# Designing a minibinder for a DinB-like domain-containing protein

The target is a DinB-like domain-containing protein.

Target sequence: MSLHSKTLADSLQQLYNGDPWISVNFHDHLSRMNATQATKRLGDSHCVWELINHLIYWHQEVMRYLNNERLQQDGDLPDFYLPENHGEENWQASLHRFKHSCEEMLAVIRDYPEERLYEAVPGTEQAVIYYLQGVIEHAAYHLGQIVLLHKYSEVAQ

Starting binder sequence: SSSSSLSSLSPAEQELYLLYFQLRIIAAFMVGFFAVLVDNDDGGDGGGDDREAFELAQRHQRRLRNDDFDDDEDFLAFAAEMMAFHRRFRERH

Computed backbone of the complex, before any changes:
Amino acid sequence: MSLHSKTLADSLQQLYNGDPWISVNFHDHLSRMNATQATKRLGDSHCVWELINHLIYWHQEVMRYLNNERLQQDGDLPDFYLPENHGEENWQASLHRFKHSCEEMLAVIRDYPEERLYEAVPGTEQAVIYYLQGVIEHAAYHLGQIVLLHKYSEVAQ
Amino acid sequence: SSSSSLSSLSPAEQELYLLYFQLRIIAAFMVGFFAVLVDNDDGGDGGGDDREAFELAQRHQRRLRNDDFDDDEDFLAFAAEMMAFHRRFRERH
Repeated sequence: MSLHSKTLADSLQQLYNGDPWISVNFHDHLSRMNATQATKRLGDSHCVWELINHLIYWHQEVMRYLNNERLQQDGDLPDFYLPENHGEENWQASLHRFKHSCEEMLAVIRDYPEERLYEAVPGTEQAVIYYLQGVIEHAAYHLGQIVLLHKYSEVAQ
Repeated sequence: SSSSSLSSLSPAEQELYLLYFQLRIIAAFMVGFFAVLVDNDDGGDGGGDDREAFELAQRHQRRLRNDDFDDDEDFLAFAAEMMAFHRRFRERH
């Protein structure tokens, strides 16, 4: 019998920095972008910088739903945060924060007790597995946006 | 049907579940890609084609999220359709 939590974590790890079936990953695209490219938009779209901060935000939200110890978000950055200073040093700092957030999310998923995946999350009507699968699908959705925005940022320059 | 843990499924049922999960990842990725593409002009020639691709990707995602399949045969036919769509996407993009 395969380990379901480890299968979910492996799928997410592939999206972050591996070789998933969709053939693209976050690390390959983000590591090739500079701060200027990360601020580019297609029309009213979010930029890549906002999207990685959005992913960090939602990693934290999922952890809050799974662990009631983080009920309040004082001091956290807002959703879709974009620093006022678009310097390359701030971009690199954001990438380091994103990498750390991904590692934390992977650890939570990988270590999640297999027998509890189908238990309801307190305060919601959804099982734990709903939120873990949701993290992975949410990552895939925004990776699609990032791939297009990265491609645009190379052409538009 | 009823929610059950992956460990209680037969090997064949596990394979179908893993395919279902992979299809959800593919659908989400394609919706994200096309959402940005169609929102910002229709891509030069055949802007209707990109919007149709976006709407198809959304339809696939919705059907997967709703688990809207009568049986395994219905699901496998849907999977084949999605895989063909994804292959055309990779050739184009």

All structures and outcomes here are computed predictions, and none has been tested experimentally.

## The first helix and the loop before it

Do Ala28→Leu and Val36→Ala, both in the binder's first helix, help or harm binding?

They are predicted to harm it. Val36 lies against the target's Leu42, Gln145, Leu148 and Leu149, but alanine reaches only Leu148, and binder Asn40 loses its hydrogen bond to the target's Gly43 backbone. Leu28 keeps alanine's partners, target Glu137 and Tyr141. Underfilling a greasy patch is a likely cause, though neither mutation is tested alone. The starting design remains the incumbent, the best so far.

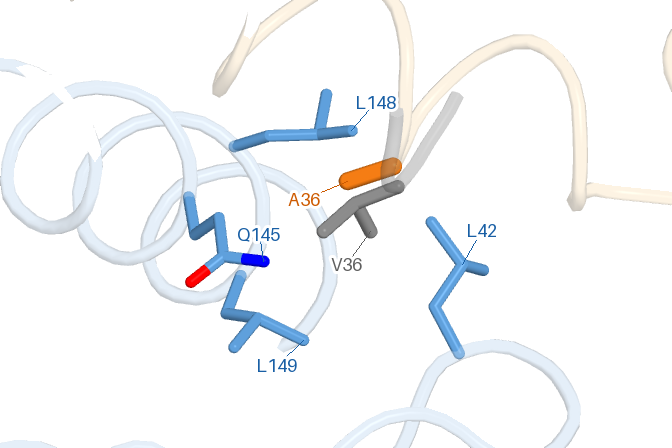
Val36→Ala beside target Leu42, Gln145, Leu148 and Leu149, with the old side chain gray, the new one orange and target residues blue. In every panel, a dashed line is a polar contact in that particular model; only those that persist from model to model count as bonds in the text.

Is a variant with Gln22→Glu and Val36→Leu better, worse or tied?

It is predicted to be better, and becomes the incumbent with both mutations. Glu22 stays against target Trp21 and adds a hydrogen bond to target Ser11. Leu36 meets the same residues as valine, but its longer side chain may fill the space among the target's leucines more snugly. Either change could be responsible.

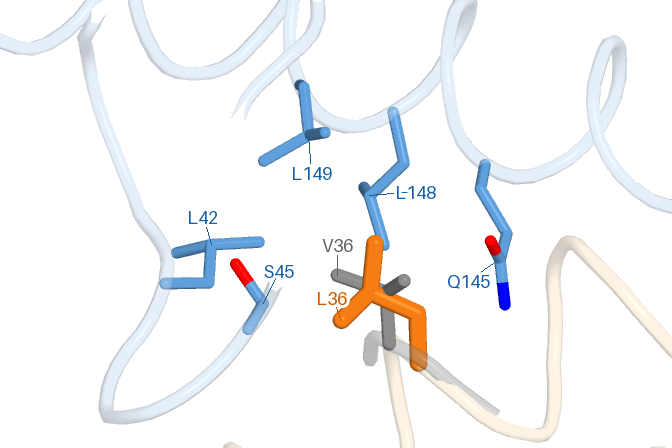
Val36→Leu among target Leu42, Ser45, Gln145, Leu148 and Leu149.

How do Leu6→Phe, Glu22→Ser and Arg24→Lys change engagement with the target?

They leave predicted engagement about unchanged, so the incumbent stays. Phe6, in the opening loop, adds target Leu3 to the existing contact with His4. Ser22 loses the hydrogen bond to target Ser11, and Lys24 touches target Glu137 without arginine's salt bridge. These polar links may be dispensable, or the extra loop contact may offset their loss.

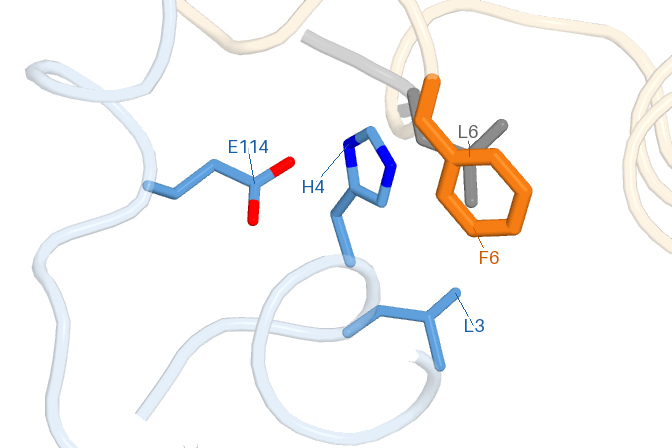
Leu6→Phe with target Leu3, His4 and Glu114.

## The middle of the interface and the supporting helices

Do Ser5→Val, Phe29→Gly and Ala35→Phe help or harm?

They harm predicted binding and are dropped. Phe29, midway along the first helix, nestles among target Ile22, Val24, Ala140, Leu143, Gly144 and Val147. Glycine only grazes this pocket and also tends to destabilize helices, making it the likeliest culprit. Val5 gives up a faint touch on target Tyr118, while Phe35, for all its bulk, just brushes target Tyr141 and Gln145.

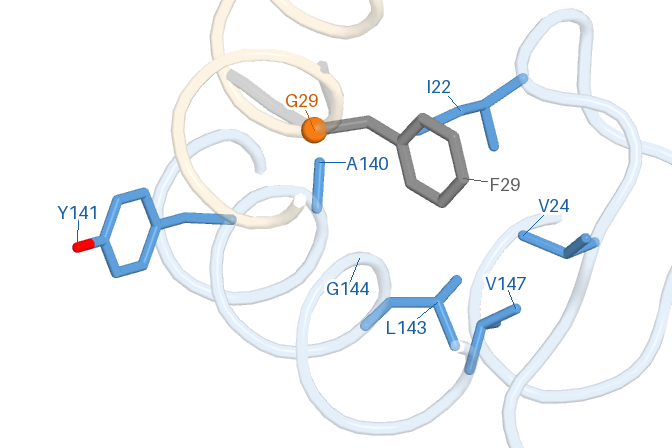
Phe29→Gly amid target Ile22, Val24, Ala140, Tyr141, Leu143, Gly144 and Val147.

Where does a variant with Gly48→Glu and Met82→Leu stand against the incumbent?

The prediction is a tie, and neither mutation is kept. These positions, in the binder's second and third helices, have no lasting contact with the target before or after, which probably explains the result. Binder Ala28 slips away from target Tyr141 at no evident cost.

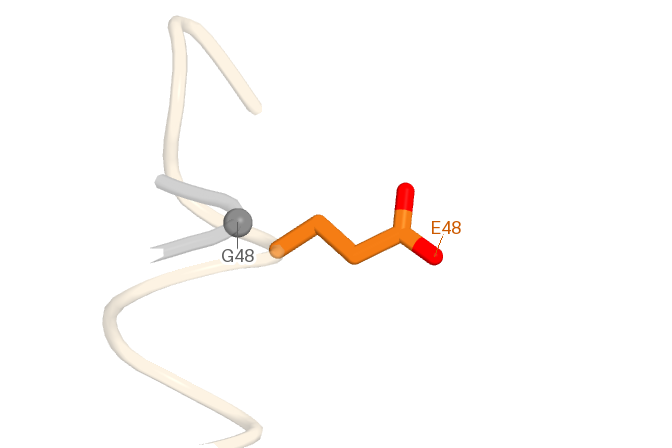
Gly48→Glu, with no target residue close enough to be drawn.

What do Glu22→Ala and Phe29→Tyr do to engagement?

Modelled engagement stays about the same, and the incumbent holds. Tyr29 retains phenylalanine's partners except target Val147, suggesting that the pocket accepts either aromatic ring. Ala22 still touches target Trp21 but cannot hydrogen-bond to Ser11. This second tie without that bond hints that Leu36 supplied more of the earlier gain.

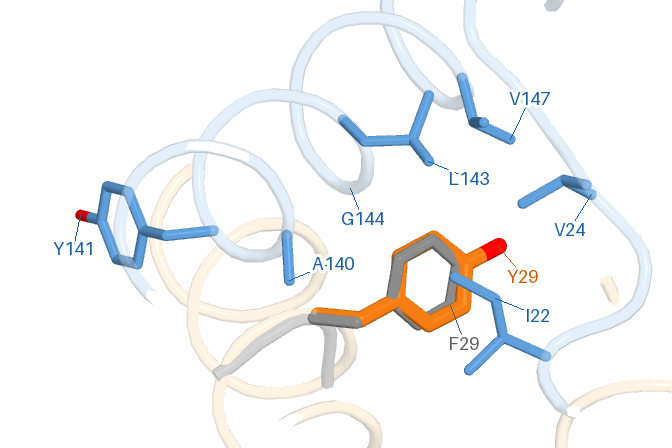
Phe29→Tyr amid target Ile22, Val24, Ala140, Tyr141, Leu143, Gly144 and Val147.

Does binding gain or suffer from Gln14→Arg, Ala28→Ser and Phe29→Leu?

It is predicted to suffer, so the variant is set aside. Leu29 is still hydrophobic but falls short of target Val24 and Val147. Ser28 trades packing on target Tyr141 for hydrogen bonds to the backbone of Glu137 and Tyr141. Arg14 loses a glancing contact with target Met1, and binder Glu22 lets go of target Ser11. An incompletely filled pocket would fit the glycine and tyrosine results, though the other mutations may contribute.

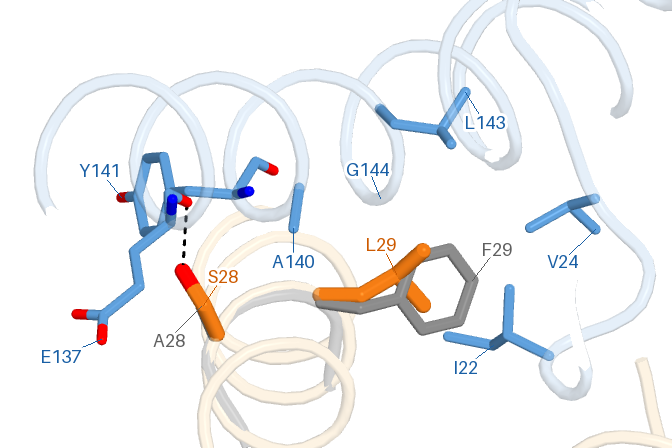
Phe29→Leu and Ala28→Ser with target Ile22, Val24, Glu137, Ala140, Tyr141, Leu143 and Gly144.

## Along the first helix and at the chain ends

Are Leu19→Ile and Leu36→Ile together better, worse or a tie?

They are predicted to be worse, and both leucines stay. Leu19 rests on target Trp21, which isoleucine hardly reaches. Ile36 keeps all of leucine's partners, so its contacts do not explain the decline. Isoleucine branches close to the backbone, as valine does, and that shape may fit less well here.

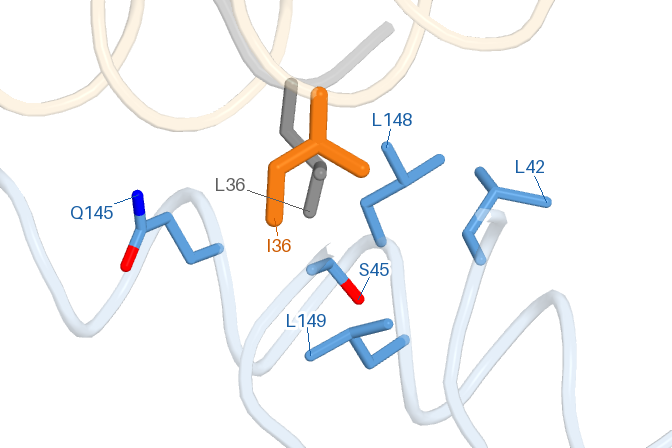
Leu36→Ile among target Leu42, Ser45, Gln145, Leu148 and Leu149.

How does engagement respond to Phe21→Ile, Ala35→Asp and His93→Tyr?

It is predicted to strengthen, and all three mutations pass into the new incumbent. Ile21 keeps target Leu8 and Gln133 but gives up Ser11 and Ile136. Nearby, binder Tyr17 gains target Thr7, and binder Ile25 exchanges target Leu15 for Ile22 and Ala140, as though the smaller residue lets the helix settle differently.

Asp35 turns a faint contact with target Tyr141 into a hydrogen bond, a natural pairing of carboxylate and hydroxyl. At the binder's tail, Tyr93 forms a backbone hydrogen bond with target Lys151, which histidine only skims. The gain cannot be assigned to any single mutation.

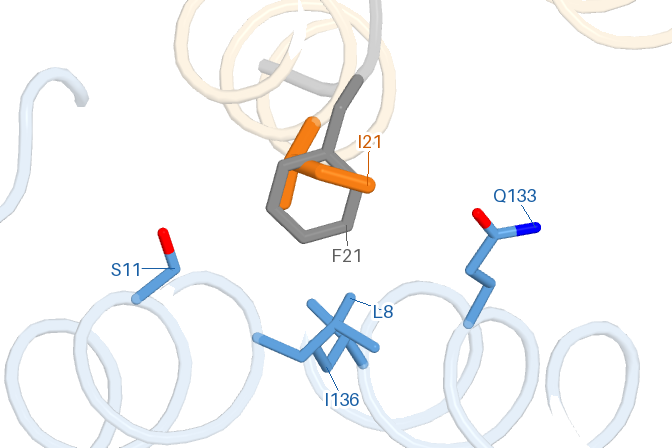
Phe21→Ile beside target Leu8, Ser11, Gln133 and Ile136.

Do Tyr20→Ser, Ile21→Glu and Glu52→Ala help or harm?

Neither, really, according to the prediction, so the incumbent stays. Glu21 replaces packing on target Leu8 and Gln133 with hydrogen bonds to His4 and Gln133, suggesting that this site can take polar or nonpolar partners. Ser20 loses a marginal touch on target Gln133, and position 52, in the second helix, stays clear of the target. Neighboring contacts reshuffle, with binder Ile26 gaining target Trp21 as binder Leu19 loses it.

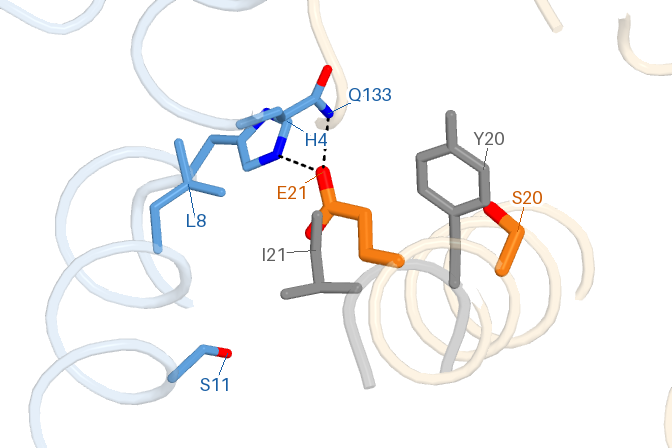
Ile21→Glu and Tyr20→Ser with target His4, Leu8, Ser11 and Gln133.

How does a variant with Leu6→Ile and Asp35→Thr compare?

It ties in the prediction and is not adopted. Leu6 now only skims target Glu114, and isoleucine makes no stable contact. Thr35 brushes target Tyr141 and Gln145 without aspartate's hydrogen bond, so that bond seems unlikely to account for the previous improvement alone.

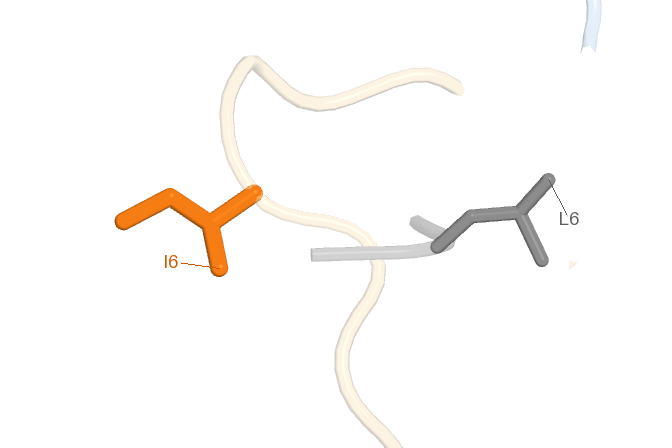
Leu6→Ile, with the old binder laid onto the new pose and no target residue close enough to be drawn.

Do Leu9→Glu and Tyr20→Phe alter engagement?

Predicted engagement is essentially unchanged, and the incumbent remains. Leu9, in the opening loop, touches target His4 and shares a backbone hydrogen bond with target Ser2. Glu9 stays against both but hydrogen-bonds to His4 instead, plausibly an even trade. Phe20 grazes target Gln133 as tyrosine does, while binder Arg24 gains a hydrogen bond to that glutamine.

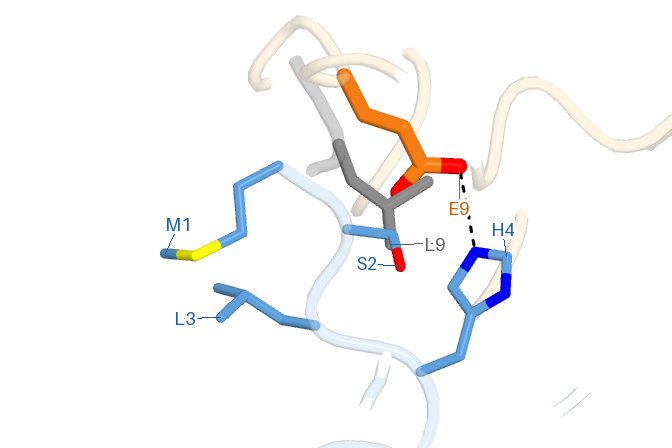
Leu9→Glu beside target Met1, Ser2, Leu3 and His4.

## The flanks of the interface

Do Gln14→Arg, Leu36→Glu and Arg65→Gly help or harm binding?

They are predicted to harm it and are discarded. Glu36 hydrogen-bonds to target Ser45 and keeps Leu148, but abandons Leu42, Gln145 and Leu149, as might be expected of a charge among leucines. Gly65 removes the second helix's salt bridge with target Glu137, and position 14 shifts from target Ser2 to Leu3. Binder Asn40 and Arg90 also lose hydrogen bonds to target Gly43 and Ser23. Both Glu36 and Gly65 are plausible causes.

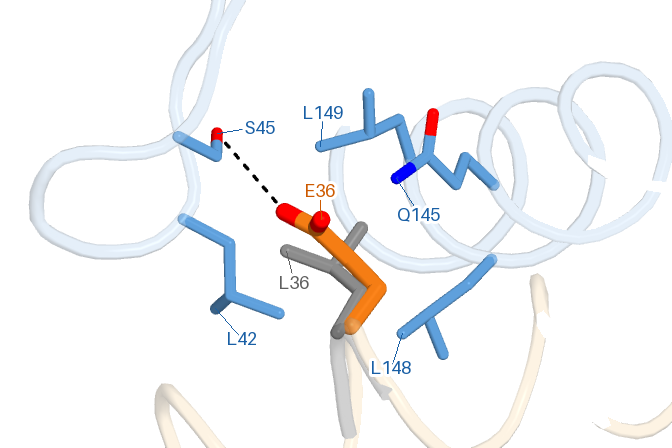
Leu36→Glu among target Leu42, Ser45, Gln145, Leu148 and Leu149.

Is a variant with Glu22→Gln and Asn40→Ala better, worse or tied?

It is predicted to tie, leaving the incumbent in place. Gln22 preserves both the hydrogen bond to target Ser11 and the contact with Trp21, so a negative charge appears unnecessary. Ala40, just past the first helix's hydrophobic stretch, still touches target Leu42 but loses asparagine's hydrogen bonds to the Leu42 and Gly43 backbone, apparently at little cost.

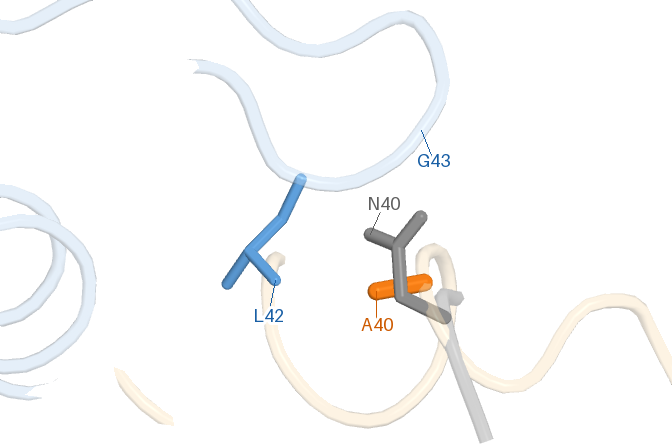
Asn40→Ala next to target Leu42 and Gly43.

What happens to engagement with Leu18→Ile and Tyr93→Asn?

It is predicted to stay much the same, and neither mutation is carried forward. Ile18 loosens leucine's contact with target Thr7, and Asn93 lies lightly against target Lys151 without the backbone hydrogen bond. Both contacts therefore look secondary.

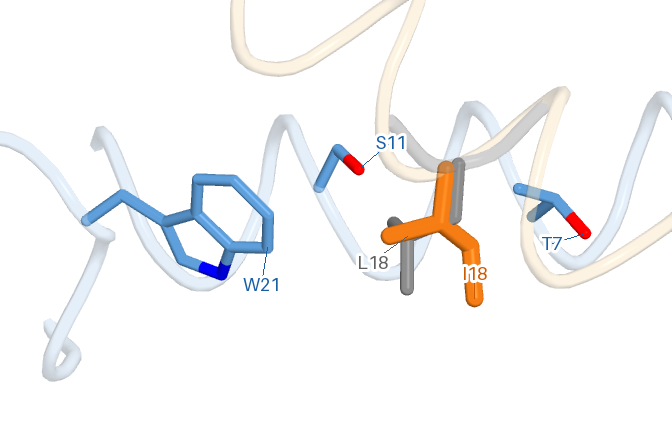
Leu18→Ile with target Thr7, Ser11 and Trp21.

Do Leu37→Phe, Arg65→Gly and Arg90→Ala help or harm?

They harm predicted binding, so the incumbent stands. Phe37 rests on target Leu148 as leucine does. Gly65 forfeits the salt bridge with target Glu137, and Ala90, in the third helix, loses the hydrogen bond to target Ser23. Both variants containing Gly65 do worse, perhaps through lost charge pairing or a less stable helix. Both also lose the Ser23 bond, however, so the cause remains uncertain.

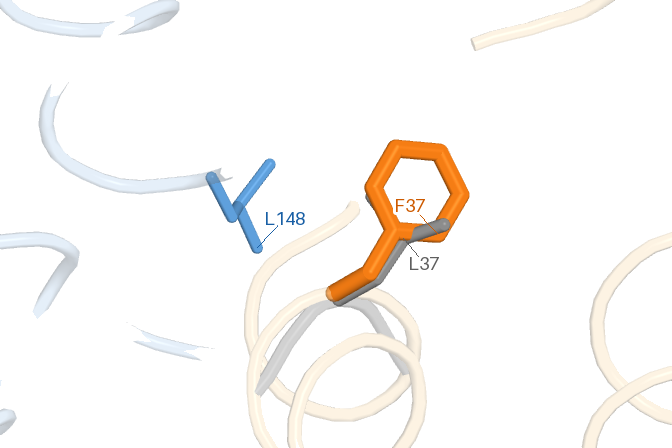
Leu37→Phe against target Leu148.

## The whole complex

The best design overall carries Phe21→Ile, Gln22→Glu, Ala35→Asp, Val36→Leu and His93→Tyr. It is predicted to bind better than the starting design, with a confidently modelled interface.

Its sequence: SSSSSLSSLSPAEQELYLLYIELRIIAAFMVGFFDLLVDNDDGGDGGGDDREAFELAQRHQRRLRNDDFDDDEDFLAFAAEMMAFHRRFRERY

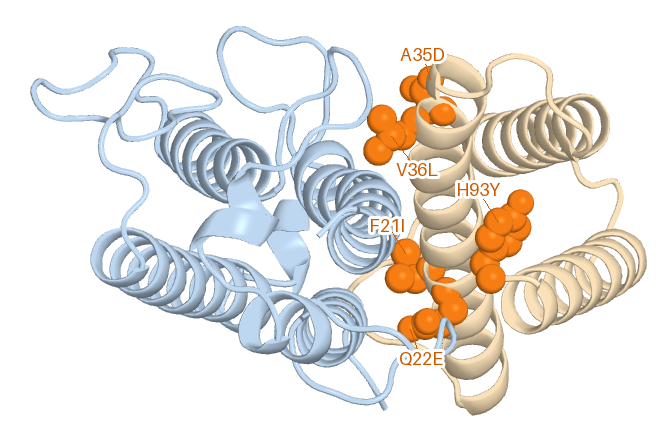
The whole final complex, with the target pale blue, the binder pale orange and side chains that differ from the start as orange spheres.

## What this target wants from a binder

The predictions favor a long helix that lays hydrophobic side chains along the target, although every variant combines mutations and single-position preferences are inferred. Binder position 29 favors an aromatic ring, phenylalanine or tyrosine, in the pocket around target Ile22, Val24 and Leu143. Position 36 favors leucine against target Leu42, Leu148 and Leu149. Binder Tyr17, Ile25 and Phe33 also line the interface but are never varied.

Around this core, the predictions favor keeping the binder's small Ala28, its Leu19, and its Arg65 and Arg90 opposite target Glu137 and Ser23. Position 21 does well with isoleucine and tolerates glutamate. The hydrogen bonds from positions 22, 35, 40 and 93 can each be lost in variants that tie, and the opening loop accepts varied chemistry.

The changes to avoid are those seen in variants with weaker predicted binding, chiefly glycine or leucine at 29, alanine, isoleucine or glutamate at 36, and glycine at 65.